# A nanobody against Halobacillus molybdenum cofactor guanylyltransferase

Target, molybdenum cofactor guanylyltransferase from Halobacillus: MIEPSEVCGAILAGGGSTRMGSDKALLPLGEQTVIERITSELSQCCVRVVINQDQPFPTVDPAIEVVHDIFVNAGPLAGLHAVLNHGSEPFVLVSACDTPFIQKEVFYSMFKEASKETQALVPIYGDRLQPLSGIYSRSLLPVVEQLLQDEQRSMRSLLDQINVQYISDFQSISEDMAGDHFFNMNTQDEYASARTLLRKYL

Starting nanobody, numbered sequentially: QVQLVESGGGLVQAGDSLRLSCAASGRTSSIVYMGWFRQAPGKERERVASILVRAGYIDYADSVKGRFTISRDNAKRTLYLQMNTLKPEDTAVYYCAARDEFDKMYWGQGTQVTVSS

In silico complex, binder last:
């Protein structure tokens, strides 16, 4: 229903001292860094890819633009705001910087379920909402700005105020592929698991 | 802080029905997930049924699909599990669980369900 030409892929990797993601994004995973794996996969389903981050990434494709927060130290909602404020694609596909095995096939299944009227499309996996792996309309910019001006910083605050489409069935996607797609890398044990999991993709 | 109190367990015959209740009290406005878990003797605790509060999304373990129904009464802050067509393998201690927006889990004390053949 929506096409890759309508979508900017955005990796939320920044956020100063309140977000731990930037160090993880630079960890090596085979011949690439975590962030390079994520940008490579998003580039296969989005017309443009940006990184929300204040630091340069050595070895990152210089054609990928870095987008800085306008609301400093205001959590992941500030990262979404920065990306919604930047560019003109009608939709933004958000990816966290700690999900190194995202799958373009999962994102394509989400694109099929979205429409031009979609405000947000958010996956459900593992008994959890996955707001940092979702599709957001650029039309949400005023709502997100108002929330941040009111010092609300969570993705949940946004989802409580808008019409959210939830998806839990990723048609034709195996449980193994879905598990890899939503695998989070937050600890040293999970990084070790990621290095083992990488063997599927070599 | 959240407290959960289960009730409705007991001894029943195979094929019978039973309804479990879980009363939630305390700071329940931050709860994002509620569910029923069970633990049979010598086995690991397993999820039986769950609901994501914001989405209204309900999920069941394969072993109970079509026989068990989870529901919630918002006004009474009560979670229910309707258990139909009970089997001896459903024998377990049943726990109500909730998770808050900070990823903290809360557990009830459990209620015994015993299904005799």
């Amino acid at each position: 229903m929506i096409e890759p030409s309508e979508v900017c892929g955005a990796i939320l990797a920044g956020g100063g001292s309140t977000r731990m993601g930037s160090d993880k994004a630079l960890l090596p995973l085979g011949e690439q860094t975590v962030i390079e794996r994520i940008t490579s996969e998003l580039s296969q389903c989005c017309v443009r890819v940006v990184i929300n981050q204040d630091q340069p990434f050595p070895t990152v494709d210089p054609a990928i633009e870095v987008v800085h927060d306008i609301f400093v130290n205001a959590g992941p909602l500030a990262g979404l705001h920065a990306v919604l404020n930047h560019g003109s694609e009608p939709f933004v596909l958000v990816s966290a910087c700690d999900t190194p095995f995202i799958q373009k096939e999962v994102f394509y299944s989400m694109f099929k379920e979205a429409s031009k009227e979609t405000q947000a499309l958010v996956p459900i996996y593992g008994d959890r909402l996955q707001p940092l792996s979702g599709i957001y309309s650029r039309s949400l910019l005023p709502v997100v700005e108002q929330l941040l001006q009111d010092e609300q910083r969570s993705m949940r605050s946004l989802l409580d105020q808008i019409n959210v489409q939830y998806i839990s069935d990723f048609q034709s996607i195996s449980e193994d592929m879905a598990g890899d797609h939503f695998f989070n890398m937050n600890t040293q044990d999970e990084y070790a698991s990621a290095r083992t999991l990488l063997r599927k993709y070599l | 802080q959240v407290q959960l109190v289960e009730s409705g367990g007991g001894l029943v015959q195979a094929g019978d029905s039973l309804r479990l209740s879980c009363a939630a009290s305390g700071r329940t406005s931050s709860i994002v997930y509620m569910g029923w878990f069970r633990q049979a003797p010598g086995k690991e605790r397993e999820r039986v049924a769950s609901i994501l509060v914001r989405a209204g999304y309900i999920d069941y373990a394969d072993s109970v699909k079509g026989r068990f129904t989870i529901s919630r009464d918002n006004a009474k802050r009560t979670l229910y599990l309707q258990m139909n067509t009970l089997k001896p393998e459903d024998t377990a201690v049943y726990y109500c669980a909730a998770r808050d927006e900070f990823d903290k889990m809360y557990w009830g004390q459990g209620t015994q369900v015993t299904v005799s053949s």

All structures, and all gains, losses and ties in binding, are computed estimates rather than measurements.

## V32D/Y33F/L52V

In the starting binder, CDR1 residue V32 only grazed target R156, and Y33 lay against target D127. In CDR2, L52 touched target I124, D127 and R128. The predicted effect of the three mutations on binding was a large improvement, and this mutant became the template, the design on which further mutations were made.

D32 packed against R156 and formed a salt bridge with it. F33 kept the D127 contact without a hydroxyl, V52 touched D127 and target L129, and binder A55 gained contact with I124. The new charge pair plausibly helped, although the three mutations were not tested separately.

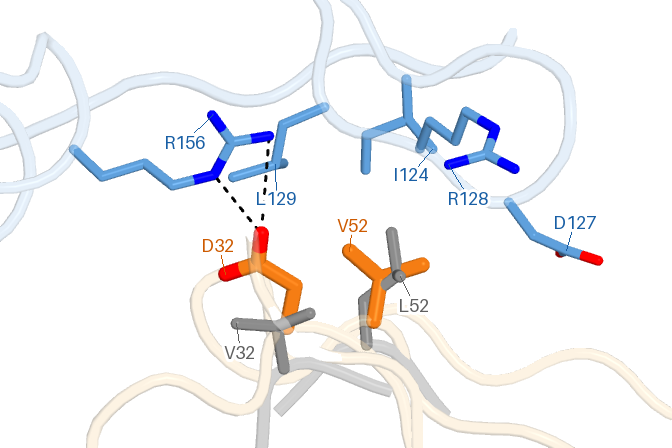
L52V and V32D with target I124, D127, R128, L129 and R156, showing old side chains in gray, new ones in orange and target residues in blue. In every panel, a dashed line is a polar contact in that particular model; a bond that most other predictions lack is treated as absent in the text.

## D103P

Binder D103, in CDR3, formed a salt bridge with target R128. With proline there, the binder was predicted to grip the target far more loosely than the template did.

P103 hardly reached R128. Proline has no charge to offer an arginine and also restricts the backbone, so both the lost bridge and an altered loop may have contributed.

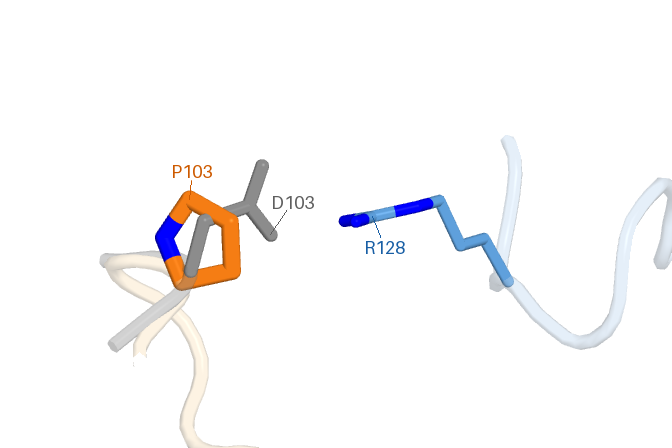
D103P beside target R128.

## Y57H

Binder Y57, in CDR2, rested on target I124 and S168. Y57H left the predicted affinity about the same, and the template kept its tyrosine.

H57 still packed on I124 and made a hydrogen bond to S168. The smaller, more polar ring apparently traded some packing for a bond of similar value.

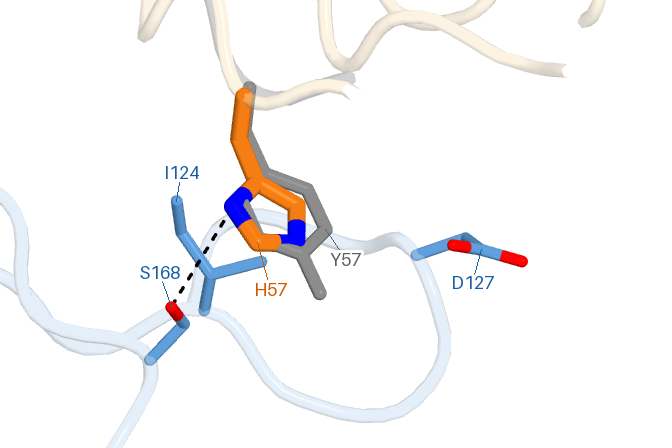
Y57H with target I124, D127 and S168.

## A55Y

The methyl group of binder A55, in CDR2, sat against target I124 and Y166. The computed effect of A55Y was a large reduction in binding, and it was dropped.

The mutant could not be placed on the target with confidence, so its contacts were unknown. A tyrosine ring was probably too bulky for the space beside these two strand residues.

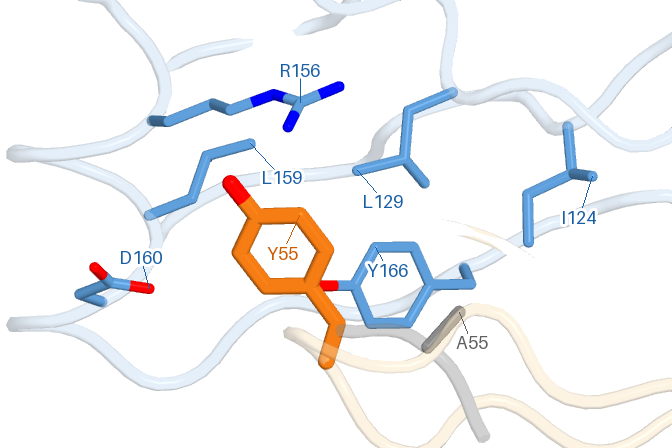
A55Y with target I124, Y166 and nearby L129, R156, L159 and D160.

## E101D

Binder E101, in CDR3, touched target R156 without forming a salt bridge. Once it was shortened to aspartate, the binder was expected to hold the target more tightly, and this mutant became the template.

D101 both packed on R156 and bridged to it. Binder D32 kept its own bridge to R156 but lost its packing there, while binder S50 regained a hydrogen bond to target D127. The shorter side chain may have positioned its carboxylate better for sharing the arginine with D32.

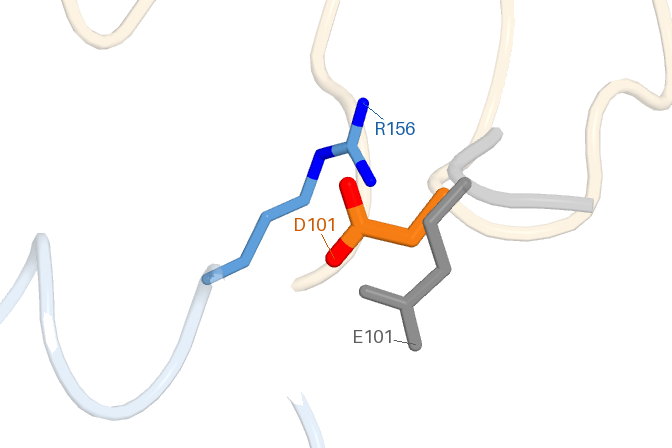
E101D beside target R156.

## R99N/D103N

In CDR3, binder R99 hydrogen-bonded to the backbone of target D127 and lay against target R128 despite their like charges, while D103 bridged to R128. The two mutations sharply decreased predicted affinity and were not kept.

N99 still touched R128 but lost the backbone bond, N103 only brushed R128 and R156, and binder A55 lost contact with target I124. Removing the like-charge pairing evidently did not make up for the lost polar bonds, though neither mutation could be blamed alone.

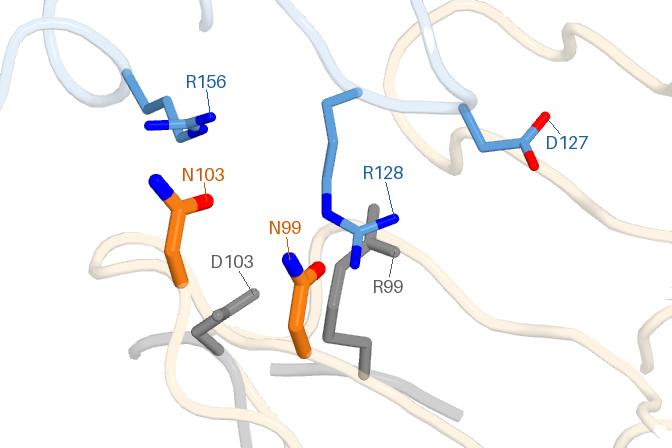
R99N/D103N with target D127, R128 and R156.

## V53I/Y57H/K104N

Binder V53 in CDR2 and K104 in CDR3 had no lasting contact with the target, whereas Y57 touched target I124 and S168. Judged against the template, the predicted effect was neutral, and none of the three was carried forward.

I53 and N104 also stayed clear of the target, and H57 again packed on I124 and bonded to S168. With so little altered at the interface, a tie was reasonable.

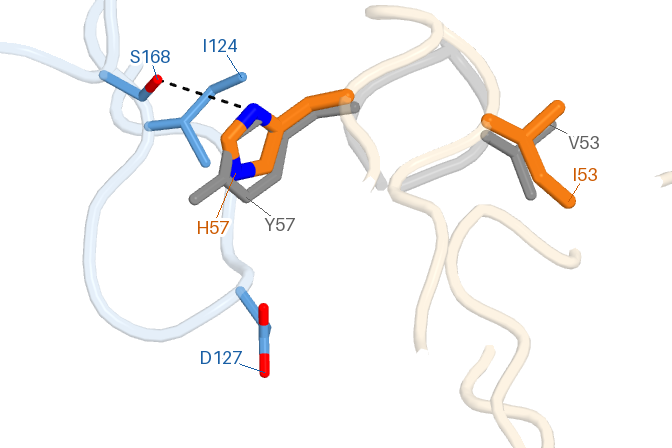
Y57H and V53I with target I124, D127 and S168.

## Y57H with D101 present

Binder Y57, still against target I124 and S168, was mutated alone in the template carrying D101. This mutant was modelled to bind about as tightly as the template, which stayed unchanged.

The I124 packing and S168 hydrogen bond reappeared, suggesting that either ring suited this spot.

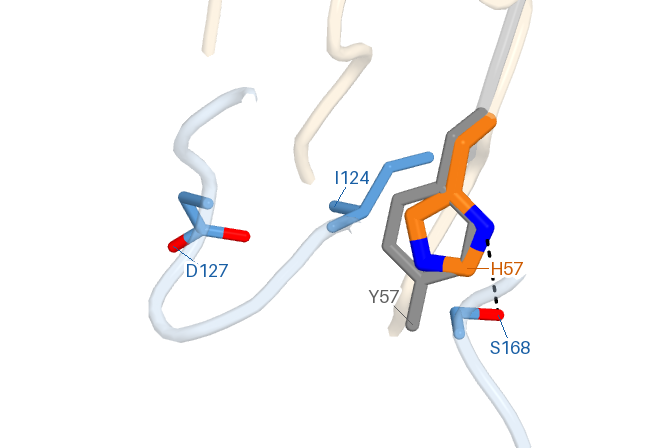
Y57H with target I124, D127 and S168.

## D32V/R54A/D101E

Binder D32 and D101 both bridged to target R156. R54, in CDR2, bridged to target D160 and packed on L129 and the like-charged R156. Together, the three mutations greatly decreased predicted affinity, and the template was retained.

V32 merely packed on R156, although E101 did form a salt bridge with it this time. A54 scarcely touched target L129 and Y166, and binder A55 lost target I124. Losing two bridges to the target helix, from positions 32 and 54, was the likely cost, but their shares could not be separated.

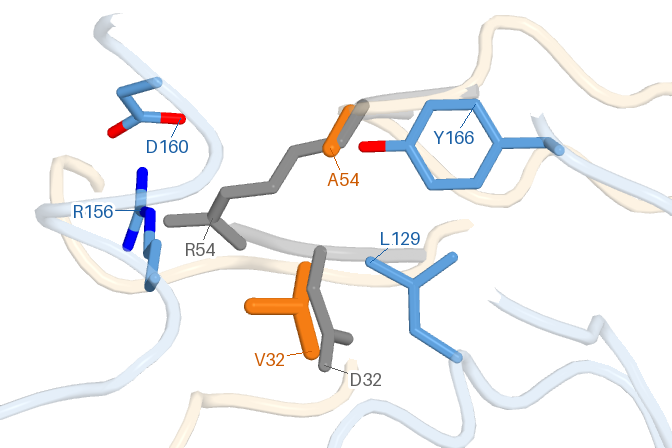
R54A and D32V with target L129, R156, D160 and Y166.

## I31G

Binder I31, in CDR1, made no persistent contact with the target. The computed effect of I31G was a large reduction in binding, so isoleucine stayed.

G31 made no such contact either, leaving the result unexplained by the interface. One possibility is that a flexible glycine unsettled the loop that presents D32.

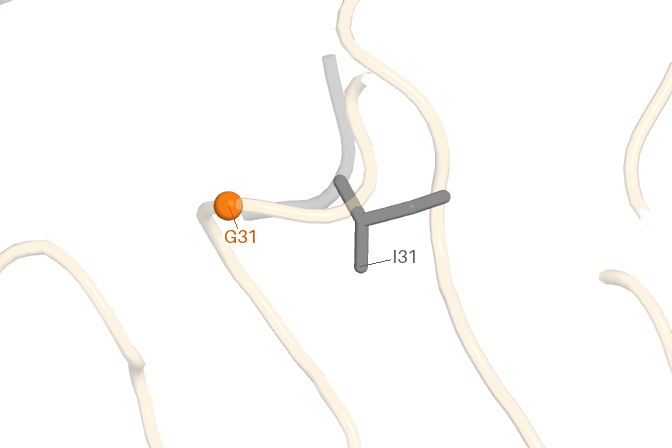
I31G, with the old binder laid onto the new pose and no target residue near enough to draw.

## D32G

Binder D32 supplied one of the two salt bridges to target R156. With glycine in its place, the binder was predicted to hold on much more weakly, and the mutant was set aside.

G32 had no stable target contact, and binder S50 lost its hydrogen bond to target D127. This single mutation supported the importance of the acid at 32, though added backbone flexibility may also have mattered.

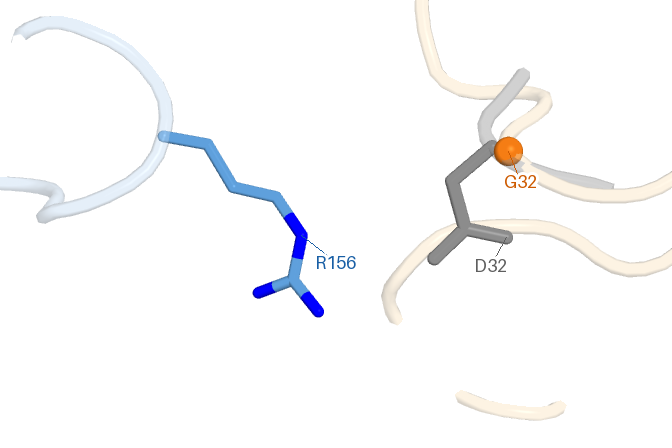
D32G beside target R156.

## F33K/A55V

Binder F33 lay against target D127, and A55 against target I124 and Y166. F33K/A55V lowered predicted affinity by a wide margin and was not adopted.

No reliable complex emerged, so there was no evidence that lysine paired with D127. Crowding by the branched valine would fit the A55Y result, but losing the ring at 33 could equally have been responsible.

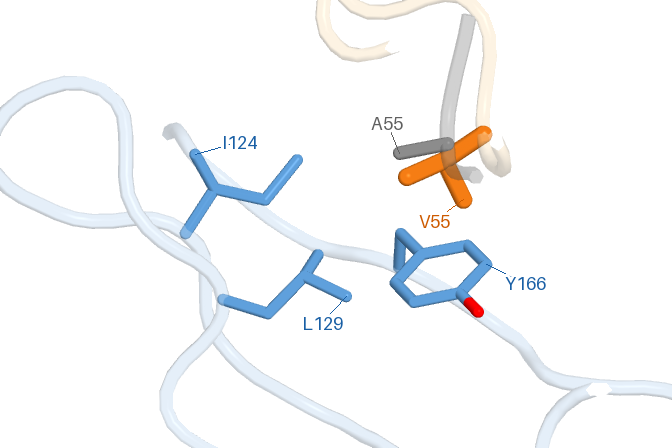
A55V with target I124, L129 and Y166, the mutant laid onto the earlier design's pose.

## S29F/Y57H

Binder S29, in CDR1, had no sustained target contact, and Y57 touched target I124 and S168. The predicted effect on binding was an improvement, and this mutant became the template.

F29 did not engage the target, and H57 packed on I124 without the S168 bond, so the contacts did not explain the gain. Y57H alone had been neutral on the same template, which pointed to S29F or to the combination, perhaps acting through the shape of CDR1.

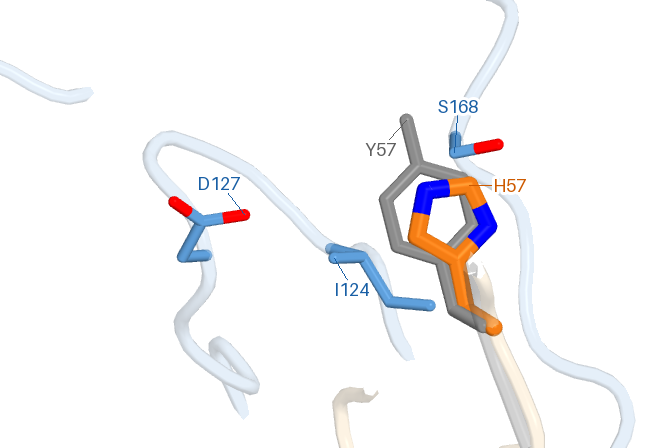
Y57H with target I124, D127 and S168.

## D32L/S50G

Binder D32 bridged to target R156, and S50, in CDR2, hydrogen-bonded to target D127. Once both were mutated, the modelled grip was far looser than the template's, and the pair was discarded.

Neither L32 nor G50 kept a regular target contact. Packing was also lost between binder R47 and D127, binder A55 and target I124, and binder D101 and R156. Removing polar partners from two charged target residues probably loosened the wider interface.

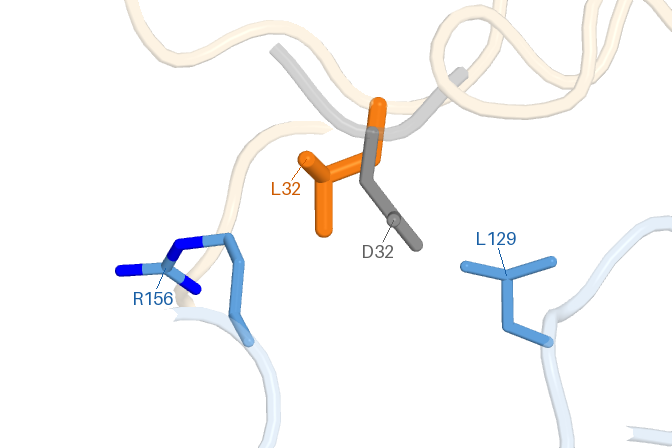
D32L with target L129 and R156.

## G56N

Binder G56, in CDR2, had no consistent contact with the target. G56N did not appreciably alter predicted affinity, and the template kept glycine.

N56 likewise stayed off the target, and framework residue R47 lost its packing on target D127 at no evident cost. Asparagine can adopt some backbone shapes favored by glycine, which may explain the tolerance.

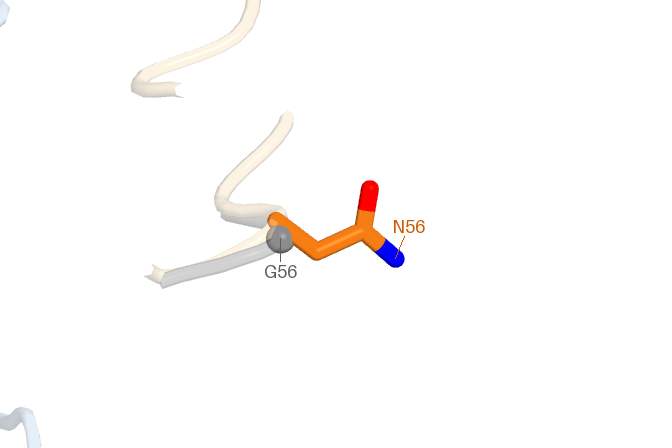
G56N, with no target residue near enough to draw.

## The best design and what the target wants

The best design carried S29F/V32D/Y33F/L52V/Y57H/E101D. It was predicted to bind far better than the starting nanobody, with a confidently modelled interface.

Its sequence: QVQLVESGGGLVQAGDSLRLSCAASGRTFSIDFMGWFRQAPGKERERVASIVVRAGHIDYADSVKGRFTISRDNAKRTLYLQMNTLKPEDTAVYYCAARDDFDKMYWGQGTQVTVSS

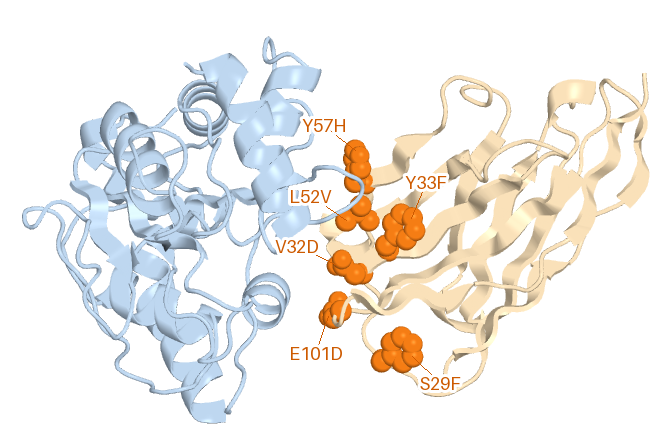
The whole final complex, with the target in pale blue, the binder in pale orange and side chains that differ from the start as orange spheres.

The predictions favored a binder that answers the target's charges. Target R156 was best served by aspartates at binder positions 32 and 101, target R128 by D103, and target D160 by R54. Target D127 took a salt bridge from binder R47, a hydrogen bond from S50 and a backbone hydrogen bond from R99, with F33 and V52 packed against it. Of these, only positions 32, 101 and 103 were tested by single mutations.

Beside target I124 and Y166, the predictions favored a small alanine at binder position 55, while either tyrosine or histidine served at 57. Away from the interface, they favored keeping I31 and, less certainly, phenylalanine at 29. The changes to avoid were removing the charge at 32 or 103, adding bulk at 55, and placing glycine at 31.